# Mutating a nanobody against a bacterial calcium-binding protein

The target is a calcium-binding protein from Gammaproteobacteria, or possibly one domain of it.

Target sequence: NDTLRGGVYGDTYRFNLGDGHDVITDITNSNSTSYRDILQFGGTADFDEEDLWFSREGDDLQITIAGTNDQITVNDWYTSSNNQIEEISIGSSVLFNTKVEQLVSAMASYDVPNGEGNVIPQDVKEELQPVIANTWQAA

Starting nanobody, numbered sequentially along the chain: QVQLQESGGGLVQAGGSLRLSCAVSGITFSDLNLYWYRQAPGKQRELVAIILILDFIAYADSAKGRFTISRDNTKNTVYLQMDNLKPEDTAVYYCNARIGKDKYWGQGTQVTVSS

Backbone model:
Amino acid sequence: NDTLRGGVYGDTYRFNLGDGHDVITDITNSNSTSYRDILQFGGTADFDEEDLWFSREGDDLQITIAGTNDQITVNDWYTSSNNQIEEISIGSSVLFNTKVEQLVSAMASYDVPNGEGNVIPQDVKEELQPVIANTWQAA
Amino acid sequence: QVQLQESGGGLVQAGGSLRLSCAVSGITFSDLNLYWYRQAPGKQRELVAIILILDFIAYADSAKGRFTISRDNTKNTVYLQMDNLKPEDTAVYYCNARIGKDKYWGQGTQVTVSS
């Protein structure tokens, strides 16, 4: 469980299975598009964007790897766009910050699938697939 | 009390069109994520179309290119325009509204497409 603090330039944050609960804080987004913050999820062949669960906690964004205890919190995501990570990636898929709220809103209808054995039920995955397919893009 | 009332179903010839409506009362409509589902006899209920807050829209593959979801926040109503209807579109169509973990269902409206 780590606290990751942003610098004045764009940063790449990496998060993997087994990392526990990490917090990204003090993100400073410049007005320059040349300095983008990136959150990169590493995974295995069986781990893709359908396994990432997006939820709001107060002013923070939480991203949970479903069925695990692994979660990353981006502090103050909802207080200003300057506190947002512009690009979230897994494998060859990319999600821009402007699309995150669609996932959060759709996933809010269900319990967050955190904890070992709390996998996303198949019928829920099927209901979410159109939202996932229209938010995540090829890199 | 939250109520969802579907209307606009009926019998139509293949190739025809119908517009379904779902009027919502008892809750702030603009805060709702809105869904259309359908259920054919002997089959599981399946998603047809989604309109989320901020007007994000998505469709199931069976609906793409033929169906259009929309909403009118001034009338507290979500619509499903169904064009080029096929016999396999025959089903009861249900409106579903969600805010957080709260989910509300209508009673359904029958759509029957004759060949």
């Amino acid at each position: 469980n780590d606290t990751l603090r942003g610098g004045v330039y764009g940063d790449t944050y990496r998060f993997n299975l087994g990392d526990g609960h990490d917090v990204i804080t003090d993100i400073t987004n410049s007005n320059s598009t040349s300095y983008r913050d990136i959150l990169q999820f590493g995974g295995t062949a069986d781990f893709d964007e359908e396994d990432l669960w997006f939820s709001r906690e107060g002013d923070d964004l939480q991203i949970t790897i479903a069925g695990t205890n692994d979660q990353i919190t981006v502090n103050d995501w909802y207080t200003s766009s300057n506190n947002q990570i512009e690009e979230i990636s897994i494998g060859s898929s990319v999600l821009f910050n402007t699309k995150v709220e669609q996932l959060v809103s759709a996933m809010a209808s269900y319990d967050v699938p955190n904890g070992e054995g709390n996998v996303i039920p198949q019928d829920v995955k099927e209901e979410l697939q159109p939202v996932i397919a229209n938010t995540w893009q090829a890199a | 009390q939250v109520q969802l009332q579907e209307s606009g179903g009926g019998l139509v010839q293949a190739g025809g069109s119908l517009r379904l409506s779902c009027a919502v009362s008892g809750i702030t409509f603009s805060d709702l994520n809105l869904y259309w589902y359908r259920q054919a006899p002997g089959k599981q209920r399946e998603l047809v179309a989604i309109i989320l807050i901020l007007d994000f829209i998505a469709y199931a593959d069976s609906a793409k290119g033929r169906f259009t979801i929309s909403r009118d926040n001034t009338k507290n109503t979500v619509y499903l325009q169904m064009d080029n209807l096929k016999p396999e579109d025959t089903a009861v169509y249900y409106c579903n509204a969600r805010i957080g973990k709260d989910k509300y269902w209508g009673q359904g409206t029958q759509v029957t497409v004759s060949s």

All structures and binding outcomes here are computed predictions, and none comes from an assay.

## CDR3 and the target's S109–D111 stretch

The first mutant, G100→P, is a far poorer predicted binder than the starting nanobody, which is the reference until something improves on it. G100 lies in CDR3, where its backbone hydrogen-bonds to target S109 at the end of a helix. With proline there, the nanobody cannot be placed reliably on the target. Proline restricts the backbone and lacks an amide hydrogen, and either feature could spoil that bond.

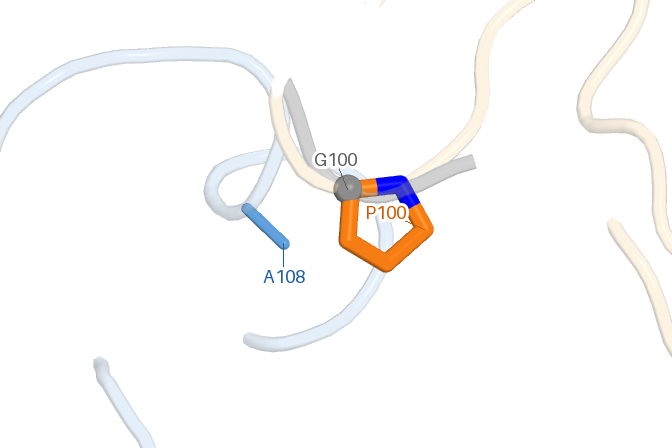
G100→P is shown near target A108, with the old side chain in gray, the new one in orange and the target in blue. The close-ups each come from a single predicted structure, whose polar contacts are dashed; the text counts only contacts that most of the models share.

Y59→K + G100→A leaves predicted binding essentially unchanged, so neither mutation is kept. In CDR2, K59 only grazes target P130, as the tyrosine does, while A100 preserves the backbone bond to target S109. That bond evidently does not require glycine.

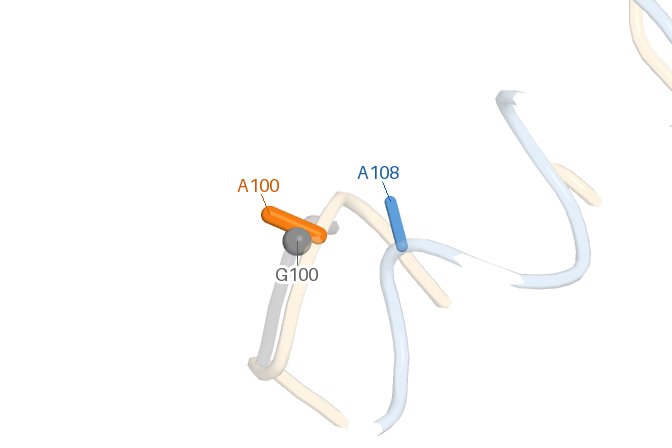
G100→A is shown beside target A108.

With K101→E, predicted binding is much weaker. In the reference, this CDR3 lysine rests against the target's loop residue D111 and forms a salt bridge with it. The mutant has no dependable binding orientation, probably because glutamate turns an attraction into a repulsion between negative charges.

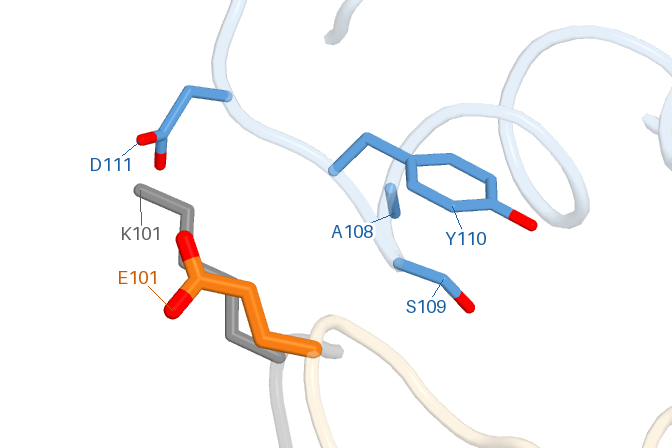
K101→E is shown with target A108, S109, Y110 and D111.

A58→K + G100→L is predicted to destabilize the complex severely. The small A58 of CDR2 normally sits against target P130, and G100 supplies the backbone bond to target S109. Either larger side chain might crowd its site, but with simultaneous changes and no trustworthy model of the complex, the blame cannot be assigned.

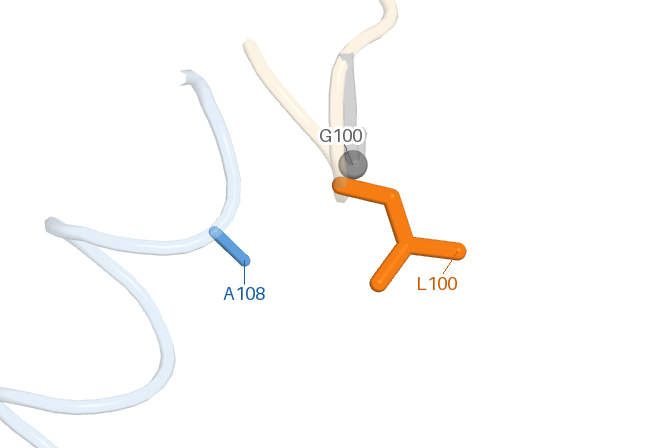
G100→L is shown beside target A108.

## CDR2, CDR1 and the target's helices

L52→P is expected to be a much weaker binder. The CDR2 leucine leans on Q102 in a target helix, whereas the mutant finds no convincing fit. Proline may both remove that packing and distort the backbone that positions the rest of CDR2.

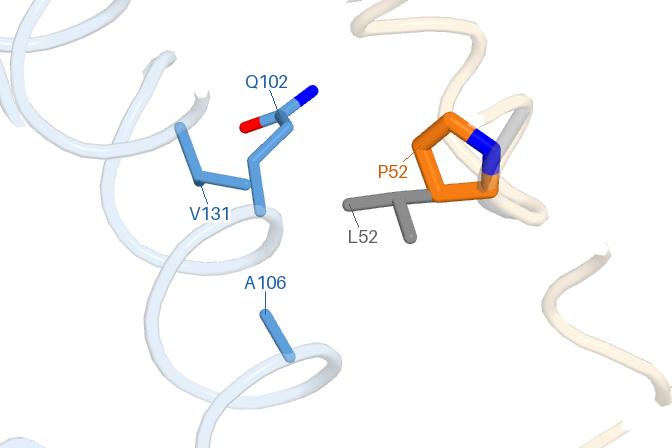
L52→P is laid onto the reference pose, with target Q102, A106 and V131.

I53→S + F56→N, both in CDR2, is predicted to diminish binding sharply. I53 merely brushes target S105, but F56 lies across target Q102, V131, N134 and T135. The mutant's placement is uncertain. A small polar amide would plausibly cover this patch less well than an aromatic ring, although the pair does not isolate that effect.

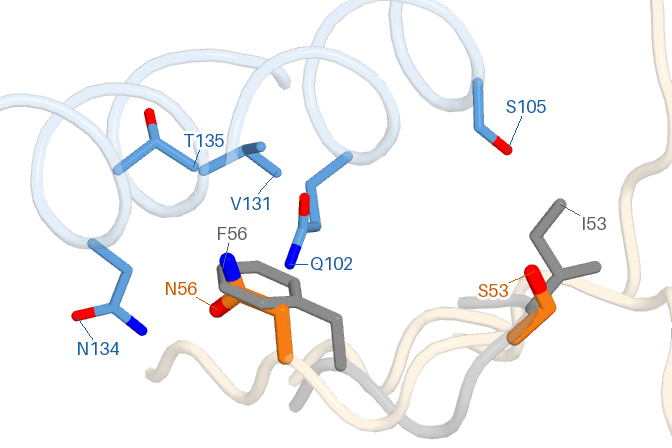
I53→S + F56→N is shown with target Q102, S105, V131, N134 and T135.

In CDR1, Y35→G makes a far poorer predicted binder. Y35 has only a glancing contact with target A106, too little to explain why the mutant cannot be modelled confidently on the target. Perhaps the ring supports neighboring nanobody side chains, and glycine leaves a gap.

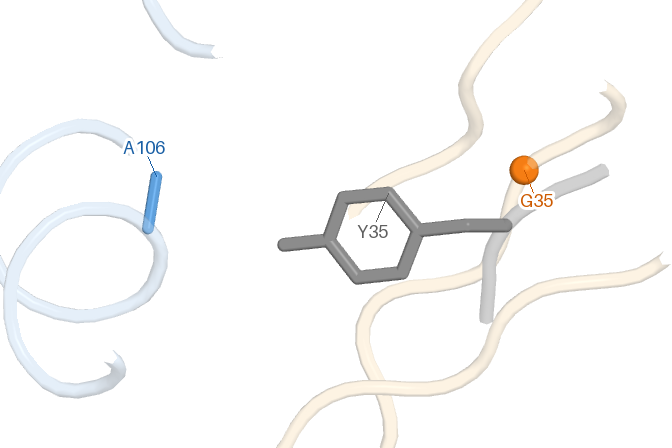
Y35→G is shown near target A106.

Predicted binding is also far weaker for I50→K. This CDR2 isoleucine lightly touches target E127, P130 and V131, and the mutant yields no reliable complex. Lysine might seem a good partner for the glutamate, but the cost of putting a charge beside the nonpolar proline and valine may outweigh any attraction.

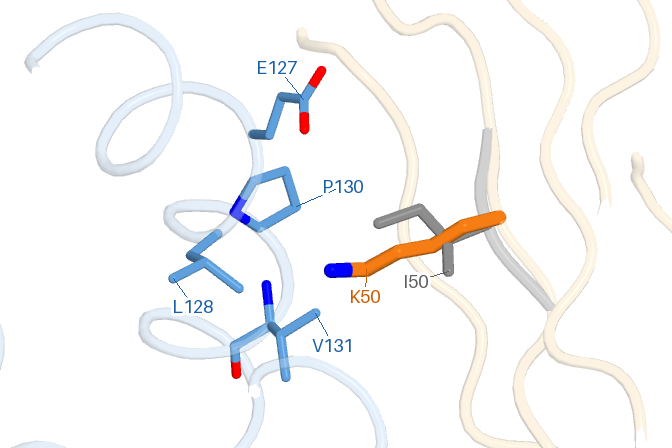
I50→K is laid onto the reference pose, with target E127, L128, P130 and V131.

I53→N is a better predicted binder and becomes the reference. Like isoleucine, asparagine only skims target S105. The new contact is next door, where the nanobody's L54 now packs against target E101. Asparagine is comfortable in turns, so it may let CDR2 settle into a shape that presents this leucine better.

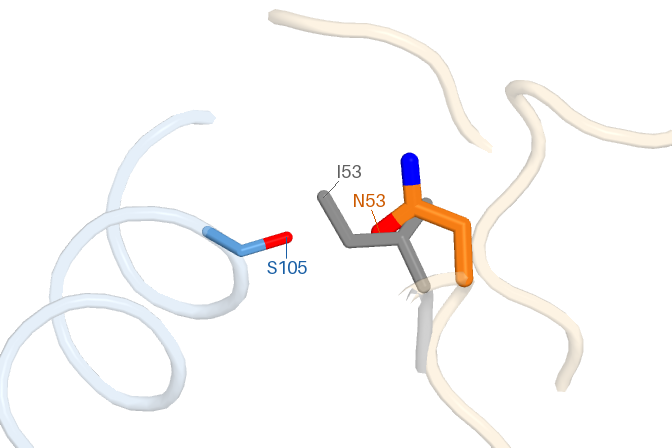
I53→N is shown beside target S105.

## CDR3 side chains and the edge of CDR2

Added to the N53 design, Y59→F + G100→N is predicted to boost binding, and both mutations join the reference. The contacts do not explain the gain: F59 still grazes target P130, and N100 keeps the backbone bond to target S109. Neither mutation can take the credit alone, but position 100 can evidently hold more than alanine.

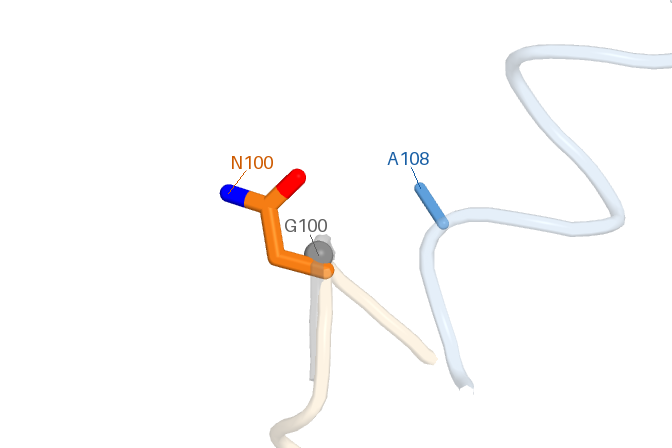
G100→N is shown beside target A108.

F59→Y + R98→Q is expected to be a much weaker binder than this reference. R98, in CDR3, hydrogen-bonds to target Y110 and forms a salt bridge with target E127, while F59 is marginal to the interface. The mutant has no well-defined position on the target. Losing the positive charge is a plausible cause, since earlier designs accommodate Y59, but the mutations are not tested separately.

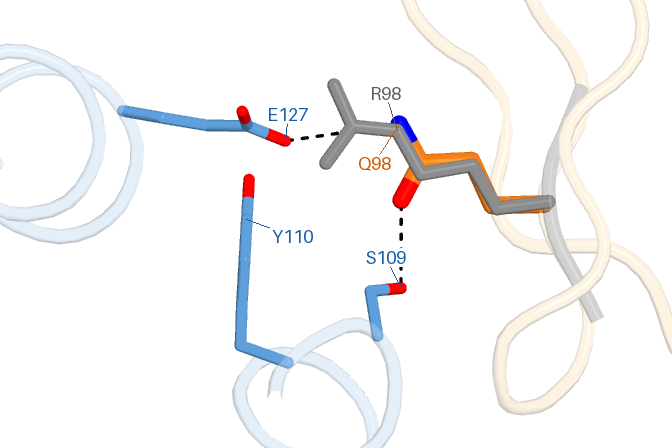
R98→Q is shown with target S109, Y110 and E127.

K103→L is predicted to destabilize the complex greatly. In the reference, this CDR3 lysine lies against target S109 and hydrogen-bonds to its backbone. Leucine retains only faint contact with that serine. Its shorter, nonpolar side chain cannot donate a hydrogen bond, which suggests that this site needs lysine's reach and polar tip.

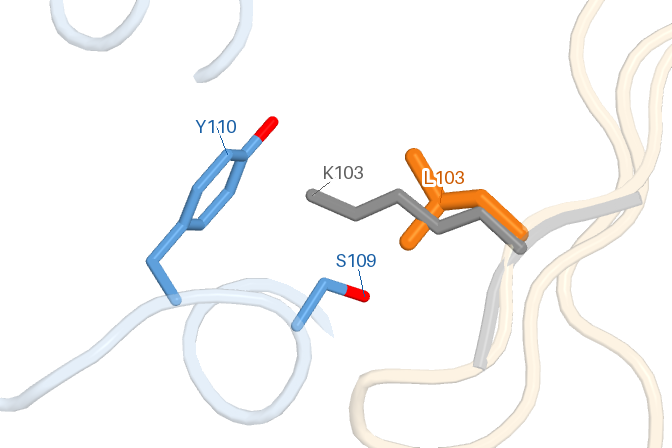
K103→L is shown with target S109 and Y110.

## Around the target's Y110, E127 and P130

With Y35→F, predicted binding is weaker. The ring now brushes target S109 and Y110 instead of A106, and other contacts shift. The nanobody gains hydrogen bonds from N33 to target S109 and from R98 to that serine's backbone, along with packing of L52 against target A106. However, L47 stops packing against target P130, R98 loses its bond to target Y110, and N100 loses its backbone bond to target S109. Removing just a hydroxyl appears to reseat the nanobody less favorably.

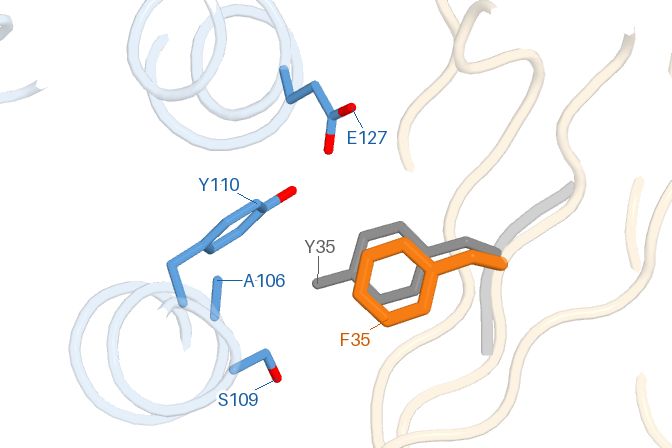
Y35→F is shown with target A106, S109, Y110 and E127.

I50→F is a poorer predicted binder than the reference. Phenylalanine presses against target V131, which isoleucine only skims, but the nanobody loses the packing of L47 against target P130 and of F56 against target T135. The bulkier ring seems to gain its contact at its neighbors' expense.

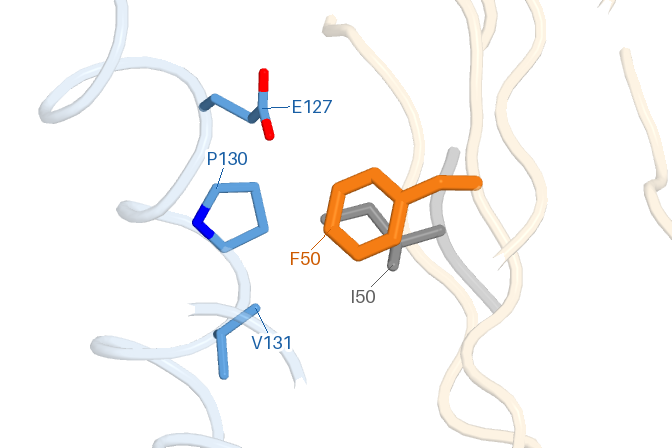
I50→F is shown with target E127, P130 and V131.

R98→K + I99→L is predicted to stabilize the complex, and both CDR3 mutations are kept. K98 retains the salt bridge with target E127 but gives up the hydrogen bond to target Y110. Position 99 makes no persistent target contact before or after, while the nanobody's I50 now packs against target P130. Either mutation could cause this adjustment, but the result suggests that the bond to Y110 is dispensable.

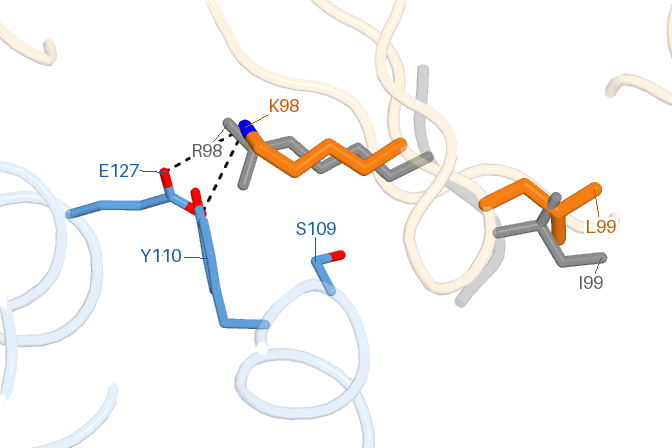
R98→K + I99→L is shown with target S109, Y110 and E127.

## The whole interface

The best design carries I53→N + Y59→F + R98→K + I99→L + G100→N. It is a far better predicted binder than the starting nanobody, and its interface is modelled with confidence.

Final sequence: QVQLQESGGGLVQAGGSLRLSCAVSGITFSDLNLYWYRQAPGKQRELVAIILNLDFIAFADSAKGRFTISRDNTKNTVYLQMDNLKPEDTAVYYCNAKLNKDKYWGQGTQVTVSS

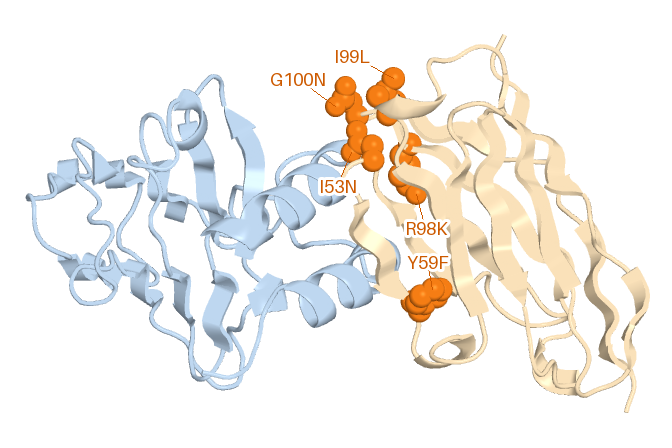
The final complex is shown with the target in pale blue, the nanobody in pale orange and the side chains that differ from the start as orange spheres.

Against this target, the predictions favor a positively charged CDR3. The nanobody's K98 pairs with target E127, K101 pairs with target D111, and K103 reaches the backbone of target S109. Position 100 needs to keep its backbone bond to that serine, as glycine, alanine and asparagine all do.

Across the target's helices, the favored design combines hydrogen bonds with nonpolar packing. Its N33 bonds to target S105, and both Y35 and the framework's Y37 bond to target E127. Its L47, I50 and A58 gather around target P130, L52 and L54 meet target Q102 and E101 respectively, and the aromatic F56 spans target Q102, V131, N134 and T135.

Positions with light initial contacts matter too: the predictions prefer tyrosine at nanobody position 35, isoleucine at 50 and asparagine at 53. They argue against proline at 52 or 100, an acid at 101, leucine at 103, and charge or aromatic bulk at 50. On the less certain evidence of paired mutations, they also favor keeping 56 aromatic, 58 small and 98 positive, and avoiding leucine at 100.